# A Nanobody on Ribosomal Protein L14: Reading a Valine-Rich Strand

## The site and the starting contacts

The most distinctive residue of this site is a cysteine, set at the end of a strand rich in valine. Around it lie a glycine-containing strand, a loop with an exposed aspartate, and several lysines. The target is 50S ribosomal protein L14 from an unclassified member of the Caudoviricetes, the tailed phages; the sequence may be one domain of it. The binder is a nanobody. Every structure and every binding effect described here is computed, and none has been measured.

Target sequence: MMIKLGMVLHNIELHETTTKAGYRPRLVRKVFVVCKVHKPKGSYITKVMISDGVVVKSIGVYGNDLIKLIRPGEFARGYFKSERYALKALVERKCPYDLNDDPEWVDEWKKEQGVVKRAIGKLKGGKK

Starting nanobody: EVQLVESGGGLVQAGGSLRLSCVASGITISNLPMAWYRQPPGNERDWVATILGKFTGYADSVKGRFTVSRDNAKNTLYLQMNSLEPEDTATYYCWDGRYQIWGQGTLVTVSS

Computed backbone of the complex, before any changes:
């Protein structure tokens, strides 16, 4: 599956928002239009524009080294064909922390998963 | 309120042409990335074409047959579809890159 000129790619990341209540993860959504594709050996480099203007950004995906990491709907690491695929990749992350050793970090990861799952629910046509 | 309203779908014989329209209200589309998608029966919604300023891009399956354009004075996005094939049968959707809003869709059926 290959990046094409004009494709719309979605990047969704979890960012911490500092609040009086402490750790409050939130989703940061970015949308990119593929305006240039350059395929040096084993990678993709794309010129990407963001809505409201033009932002030139190159994205590289190294071929064989990254094929095993390409998830459903992913065209470059972290860049997906739809918001749904980007959120699905976040919810399918395995917890990197051990509950016995890192209970606070496990709790924070669970909060992150909650935010992602709620966002997925809203995509399925949920009401306000 | 931002709205996108598609029209121009219908039944057409293979080899025929249709022009789809997407009228936008509540948003000025002239400097935004705008796109057409389509959802074939029983399938996922697939990207068809994008316009951003003078730049346009197309899916391989429609390149050379479909043309995306816009009329900034009418705040309207178009998809000119020529040499239609039965595989082009789908509900066609308009999408904007600022608010990521979809239109209601317009059905295109291409008979053999």
């Amino acid at each position: 599956m290959m990046i094409k000129l004009g494709m719309v790619l979605h990047n969704i990341e979890l960012h911490e928002t500092t609040t009086k209540a402490g750790y409050r993860p939130r989703l940061v959504r970015k949308v990119f239009v593929v305006c240039k594709v350059h395929k040096p050996k084993g990678s993709y480099i794309t010129k990407v524009m963001i809505s409201d203007g033009v932002v030139v950004k190159s994205i590289g995906v190294y071929g064989n080294d990254l094929i095993k990491l390409i998830r459903p709907g992913e065209f470059a690491r972290g860049y997906f064909k739809s918001e749904r695929y980007a959120l699905k990749a976040l919810v399918e992350r395995k917890c990197p922390y051990d509950l016995n050793d890192d209970p606070e970090w496990v709790d924070e990861w669970k909060k992150e998963q909650g935010v992602v799952k709620r966002a997925i629910g809203k995509l399925k046509g949920g009401k306000k | 309120e931002v709205q996108l309203v598609e029209s121009g779908g219908g039944l057409v014989q293979a080899g025929g042409s249709l022009r789809l329209s997407c009228v936008a209200s509540g948003i000025t589309i002239s400097n935004l990335p705008m796109a057409w998608y389509r959802q074939p029966p029983g399938n996922e919604r697939d990207w068809v074409a994008t316009i951003l300023g003078k730049f346009t891009g197309y899916a391989d399956s429609v390149k050379g047959r479909f043309t995306v354009s816009r009329d900034n004075a009418k705040n309207t996005l178009y998809l000119q579809m020529n040499s239609l094939e039965p595989e082009d049968t789908a509900t066609y959707y308009c999408w904007d890159g600022r608010y990521q809003i979809w239109g209601q869709g317009t059905l295109v059926t291409v008979s053999s």

Numbering runs sequentially along each chain, so it does not follow antibody numbering schemes. The cysteine is target Cys35, on the strand that also holds target Val31, Phe32 and Val33. In the starting model, Pro33 of CDR1 packs against target Val33, while Trp95 and Gln100 of CDR3 cover target Val31, with Trp95 also reaching target Val8. In CDR2, Phe55 touches target Leu5, Gly6 and Cys35, and the Thr50 side chain hydrogen-bonds to the backbone of target Gly6. Framework residues frame the site: Trp47 packs on target Gly6 and Met7, Asp60 forms a salt bridge with target Lys4, and Glu44 hydrogen-bonds to target Tyr85.

## CDR1 against the valine strand

The first variant carries p.Pro33Gly, and the edit is predicted to be severely damaging. Proline's ring rests on target Val33 in the reference, here the starting design. With glycine, the model no longer settles on a trustworthy docked arrangement, so no new contacts can be read. A likely reason is that glycine has no side chain with which to replace that nonpolar contact. The reference stays as it is.

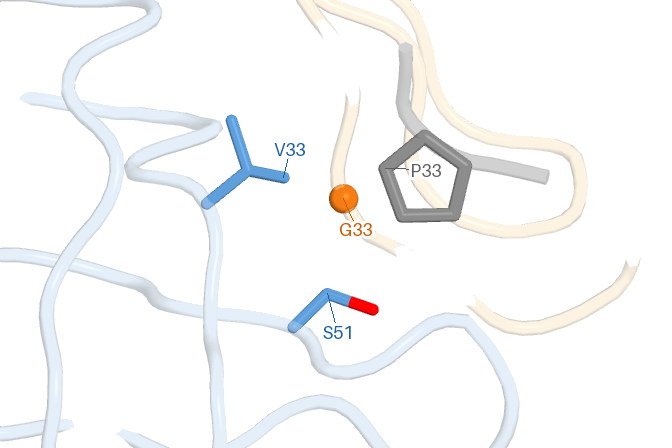
Close-up of p.Pro33Gly near target Val33 and Ser51, with the old side chain in gray, the new one in orange and target residues in blue. These views use one predicted model apiece and draw its polar contacts as dashes; the description keeps to bonds found in a majority of the models.

## CDR2 and the cysteine

The next variant pairs p.Ser30Glu/p.Phe55Leu, and it is predicted to bind better. Residue 30, in CDR1, has no lasting target contact as serine or as glutamate. Leu55 keeps target Leu5 and Cys35 but gives up Gly6. The contacts therefore do not explain the gain, and neither edit can claim it alone. Both enter the reference.

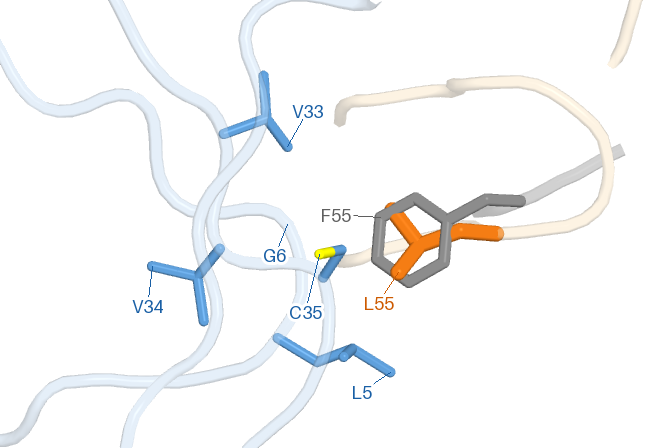
Close-up of p.Phe55Leu with target Leu5, Gly6, Val33, Val34 and Cys35.

With p.Leu52His/p.Leu55Phe, the modelled interaction gets weaker. His52 keeps leucine's contact with target Val33 and adds Asp52 and Gly53, including a side-chain hydrogen bond to the backbone of target Asp52. Phe55 touches target Val33 and Cys35 but not Leu5. The whole pose shifts, however: Pro33 moves from target Val33 to Val8 and Val31, Trp47 trades Met7 for Leu5, and Asp60 loses its salt bridge with target Lys4. Losing that charge pair may outweigh the new polar contact. The reference is kept.

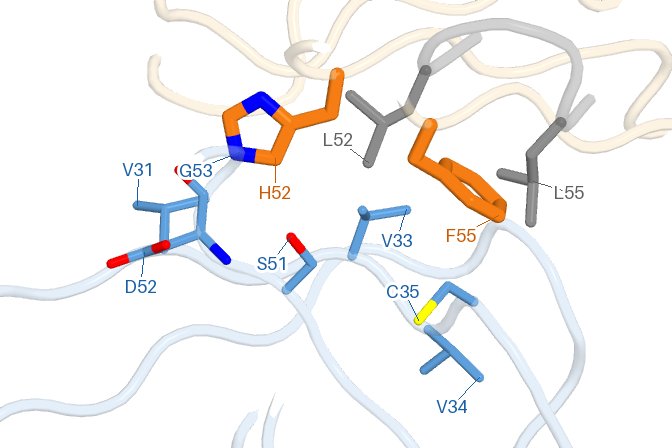
Close-up of p.Leu52His/p.Leu55Phe with target Val31, Val33, Val34, Cys35, Ser51, Asp52 and Gly53.

The variant p.Pro33Leu/p.Leu55Val has reduced predicted binding. Leu33 holds on to target Val33, exchanges Asp52 for Ile50, and pairs backbone to backbone with target Gly53. Nearby, Leu32 and Arg98 gain contacts with target Gly53 and Asp52. Val55, though, has no steady partner, where leucine covered target Leu5 and Cys35. Valine's shorter side chain may fall short there, but the pairing leaves the blame unassigned. The reference does not change.

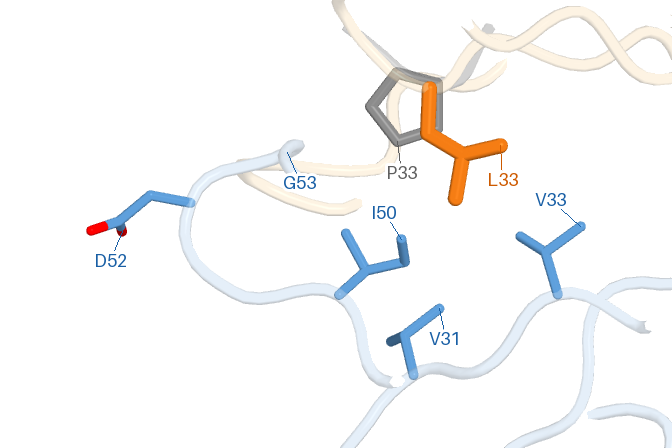
Close-up of p.Pro33Leu with target Val31, Val33, Ile50, Asp52 and Gly53.

For p.Thr56Val, predicted binding is essentially unchanged. Threonine only grazes target Leu5, and valine makes no lasting contact. With so little at stake at this position, a neutral result is unsurprising. The edit is not carried forward.

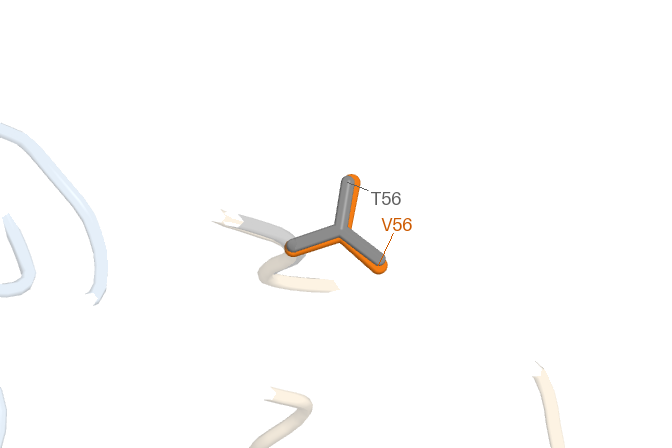
Close-up of p.Thr56Val, where no target residue lies near enough to be drawn.

In p.Leu52Trp, computed binding goes up. Leucine packs on target Val33; tryptophan keeps that contact and extends to target Cys35 and Ser51. As the only edit, it earns the credit, and its larger aromatic surface probably covers more of the strand and its neighbouring residues. Trp52 joins the reference.

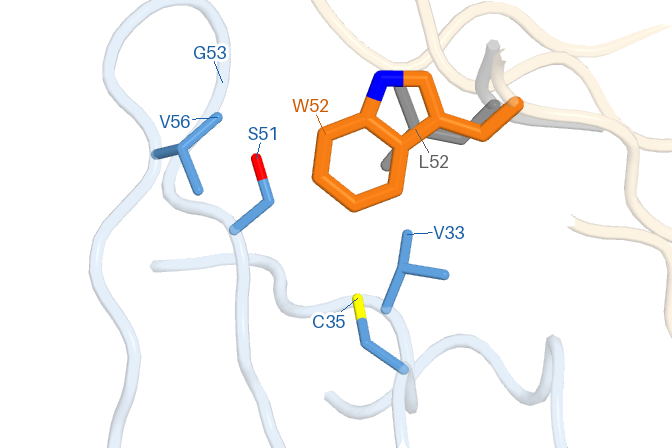
Close-up of p.Leu52Trp with target Val33, Cys35, Ser51, Gly53 and Val56.

## CDR1 and CDR3 beside the aspartate loop

The pair p.Pro33Ile/p.Gly97Leu is predicted to be advantageous. Ile33 packs on target Val33 and Asp52. Leu97 reaches target Val31, Phe32 and Asp52, where glycine had no steady contact, although Gln100 lets go of target Val31. The added nonpolar surface plausibly suits this strand, but the two edits arrive together and share the credit. Both are carried forward.

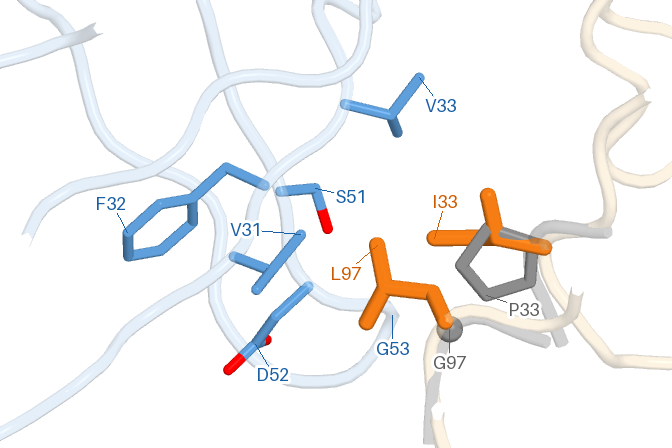
Close-up of p.Pro33Ile/p.Gly97Leu with target Val31, Phe32, Val33, Ser51, Asp52 and Gly53.

## CDR2 along the glycine strand

The edit p.Leu55Lys is predicted to be tolerated, with binding about level with the reference. Lysine abandons target Leu5 and Cys35 and finds no steady replacement. Meanwhile Trp52 picks up target Leu5 and Gly6 while releasing Ser51 and Gly53. That rearrangement may compensate for the lost leucine contacts. Leu55 remains in the reference.

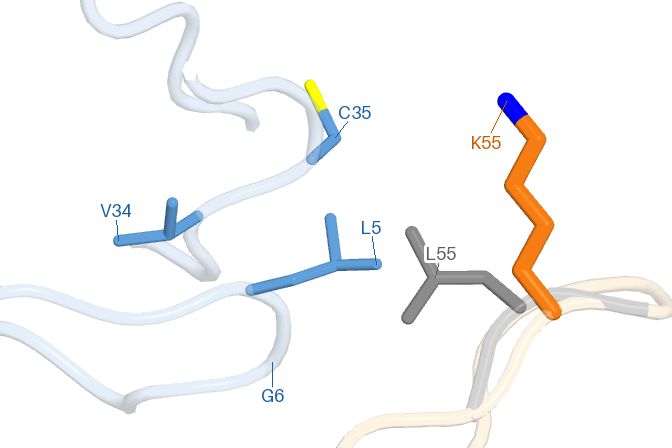
Close-up of p.Leu55Lys with target Leu5, Gly6, Val34 and Cys35.

For p.Thr50Arg, predicted binding is drastically reduced. Threonine is compact and neutral; it packs on target Gly6 and its side chain hydrogen-bonds to that residue's backbone. The arginine variant gives no reliable docked model, so its contacts are unknown. A long, charged side chain probably suits this small, neutral contact poorly. The edit is dropped.

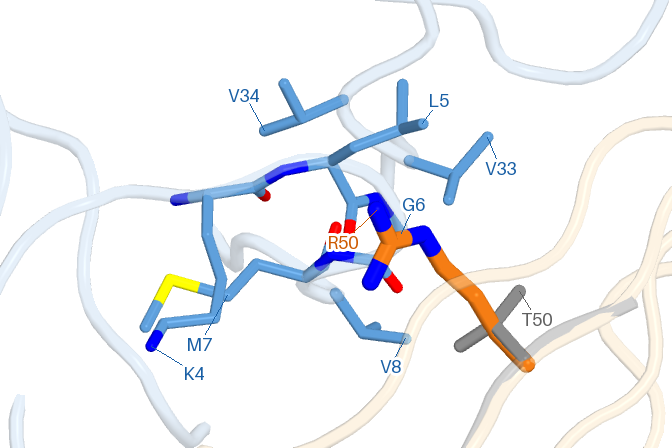
Close-up of p.Thr50Arg, laid onto the earlier design's pose, with target Lys4, Leu5, Gly6, Met7, Val8, Val33 and Val34.

The same position is tested with p.Thr50Asp, which is also predicted to be strongly damaging. Again the threonine contacts with target Gly6 have no dependable modelled successor. Aspartate is close to threonine in size, so bulk alone is a poor explanation; charge, which both failed replacements share, is the likelier problem. Thr50 stays.

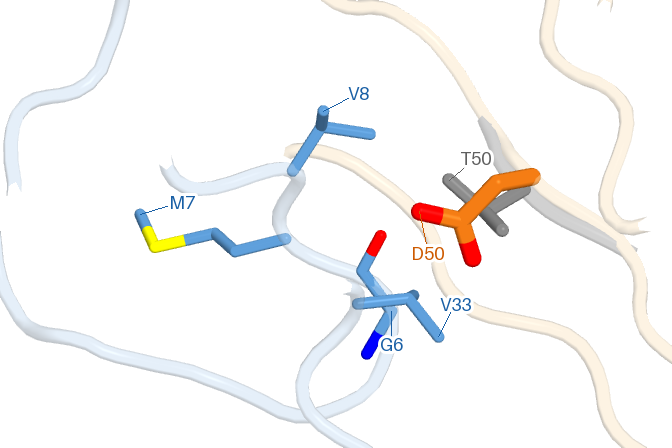
Close-up of p.Thr50Asp, laid onto the earlier design's pose, with target Gly6, Met7, Val8 and Val33.

In p.Leu55Val/p.Gln100Tyr, the modelled interaction gets much weaker. Val55 retains target Leu5 but loses Cys35. In CDR3, Tyr100 packs firmly on target Val31, which glutamine only brushes. The loss at the cysteine fits the direction of the result, but these modest changes do not account for its size. Neither edit is kept.

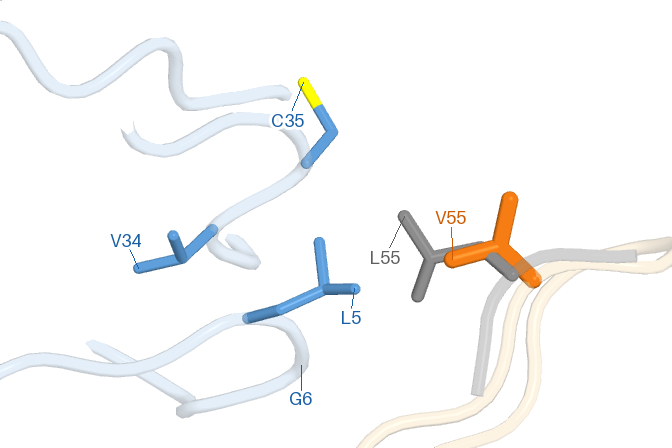
Close-up of p.Leu55Val with target Leu5, Gly6, Val34 and Cys35.

The variant p.Lys54Thr/p.Leu55Phe leaves computed binding level. Residue 54 has no steady target contact in either form. Phe55 keeps target Leu5 and Cys35 and regains Gly6, yet the extra contact brings no predicted benefit. The two nonpolar side chains may simply serve similarly here, though the accompanying edit prevents a clean comparison. The reference stands.

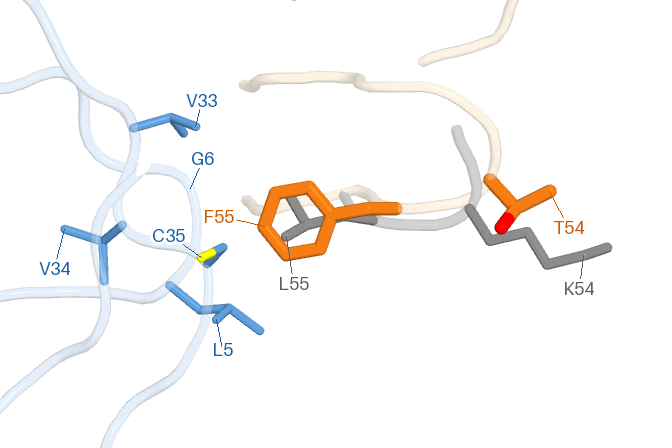
Close-up of p.Leu55Phe/p.Lys54Thr with target Leu5, Gly6, Val33, Val34 and Cys35.

## The far end of CDR2 and its CDR3 neighbours

With p.Gly57Ala/p.Tyr58Arg, binding is predicted to be far worse. Gly57 brushes target Leu5 and Gly6, while Tyr58 brushes target Lys4 and Leu5. After the edits, no convincing docked arrangement emerges. Arginine would bring positive charge towards target Lys4, a plausible source of repulsion, but alanine's share cannot be separated. Both original residues stay.

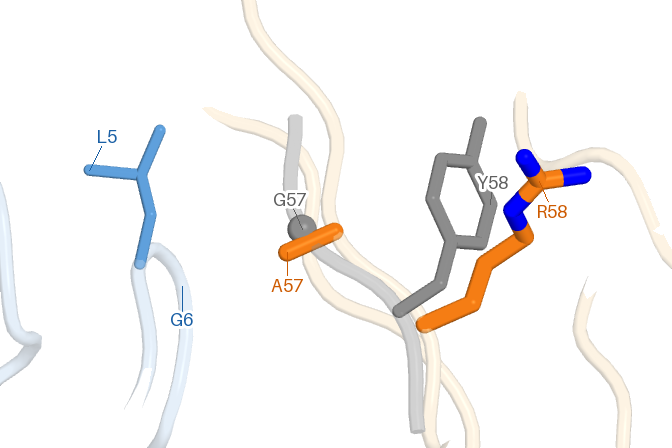
Close-up of p.Gly57Ala/p.Tyr58Arg with target Leu5 and Gly6.

The pair p.Gly57Arg/p.Leu97Phe is likewise predicted to be highly damaging. Gly57 lies lightly against target Leu5 and Gly6; Leu97 packs on target Val31, Phe32 and Asp52. The variant's pose is too uncertain to show what replaces these contacts. A bulky side chain in place of glycine may be hard to accommodate, but phenylalanine could also contribute. The reference is unaltered.

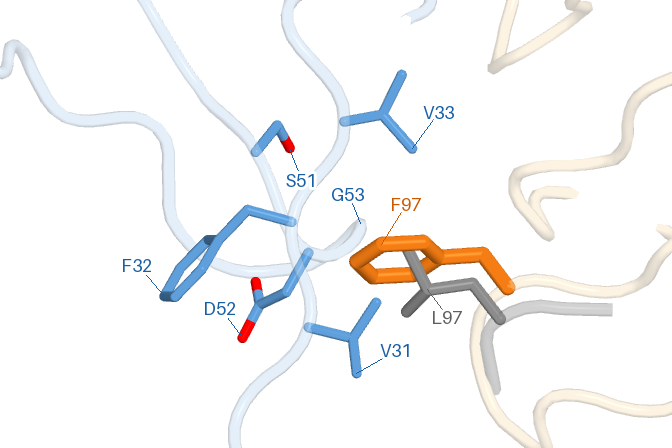
Close-up of p.Leu97Phe with target Val31, Phe32, Val33, Ser51, Asp52 and Gly53.

Next, p.Ile33Leu/p.Tyr58Gly is predicted to bind worse. Leu33 keeps target Val33 but drops Asp52, and Gly58 still grazes target Lys4 and Leu5. In CDR3, Leu97 loses target Phe32 as Gln100 gains Val31. The removal of tyrosine's ring may matter, but the data do not divide the loss between the edits. Neither is adopted.

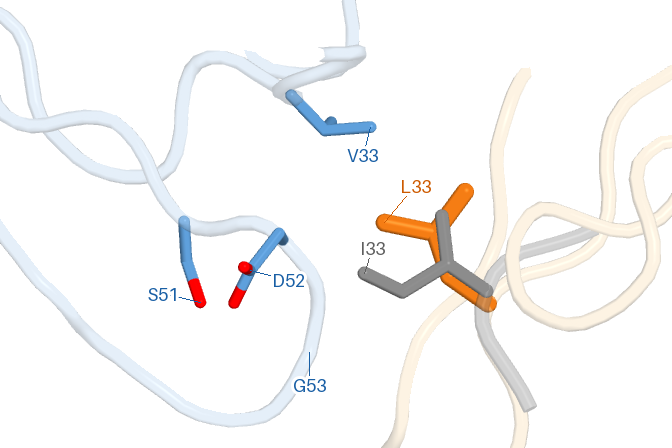
Close-up of p.Ile33Leu with target Val33, Ser51, Asp52 and Gly53.

For p.Leu55Trp/p.Trp95Phe, computed binding goes down. Trp55 covers target Leu5, Gly6 and Val33 but not Cys35. Phe95 keeps target Val31 and swaps Val8 for His10. Tyr37 now packs on target Val8 and hydrogen-bonds to His10, Trp47 also meets Val8, and Trp52 leaves Gly53. With contacts both won and lost, the list does not clearly explain the decline. The edits are set aside.

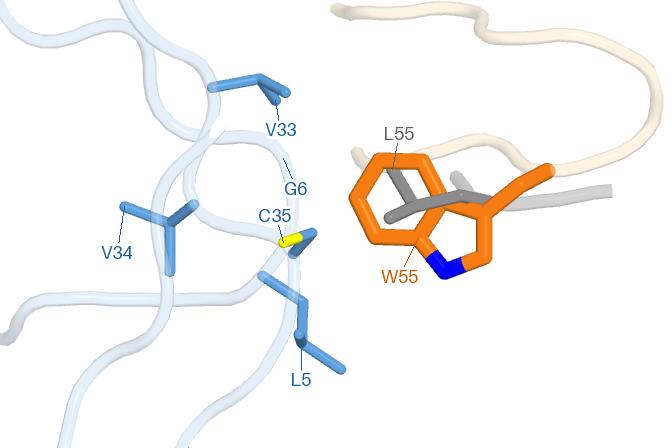
Close-up of p.Leu55Trp with target Leu5, Gly6, Val33, Val34 and Cys35.

The variant p.Trp52Thr/p.Leu97Phe has severely reduced predicted binding. Thr52 has no steady contact, whereas tryptophan covers target Val33, Cys35, Ser51 and Gly53. Phe97 keeps leucine's partners and adds target Val33. Elsewhere, Asp46 forms a salt bridge with target Lys81, and Ile33 loses Asp52. Losing tryptophan's broad surface is a likely contributor, though not an isolated one. The reference again holds.

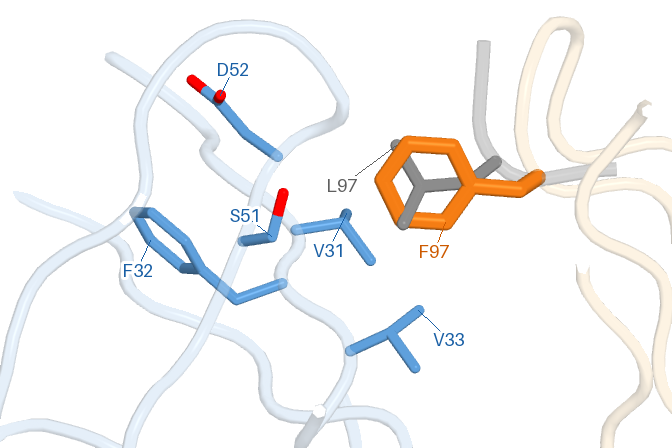
Close-up of p.Leu97Phe with target Val31, Phe32, Val33, Ser51 and Asp52.

## The complete interface

The best design overall is therefore the reference carrying p.Ser30Glu/p.Pro33Ile/p.Leu52Trp/p.Phe55Leu/p.Gly97Leu. It is predicted to bind far better than the starting nanobody, with moderate confidence in the modelled interface.

Best design: EVQLVESGGGLVQAGGSLRLSCVASGITIENLIMAWYRQPPGNERDWVATIWGKLTGYADSVKGRFTVSRDNAKNTLYLQMNSLEPEDTATYYCWDLRYQIWGQGTLVTVSS

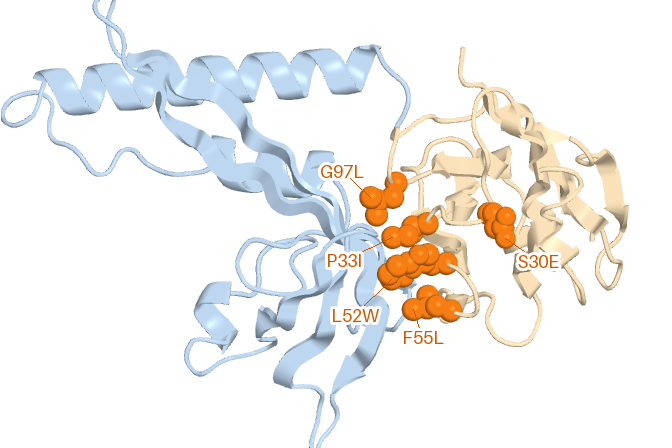
The whole final complex, with the target in pale blue, the binder in pale orange and side chains that differ from the start as orange spheres.

## What this target wants from a binder

The predictions favor a broad nonpolar surface over the valine strand, anchored at its edge by a few polar contacts. At position 52, tryptophan is the best-supported choice: it improves on leucine as a lone edit, while histidine and threonine appear only in weaker pairs. At position 33, a nonpolar side chain is favored over glycine. Isoleucine belongs to an improved pair, whereas leucine appears only in weaker ones. Leucine at 97 has similar shared support, and phenylalanine there occurs only in poor combinations.

Position 50 calls for threonine, small, neutral and able to hydrogen-bond to the backbone of target Gly6; either charge is best avoided. Position 55 is more forgiving. Leucine serves well, lysine is tolerated alone and phenylalanine in one pair, while valine and tryptophan appear only in weaker pairs.

The predictions also favor keeping Trp95, Gly57 and Tyr58, although every edit tested there came with another. Trp47 and Asp60 were never edited, but their contacts, especially the salt bridge with target Lys4, look worth preserving. Residues 30, 54 and 56 make little or no direct contact, so they offer freer ground for change, with valine at 56 the only one tested alone.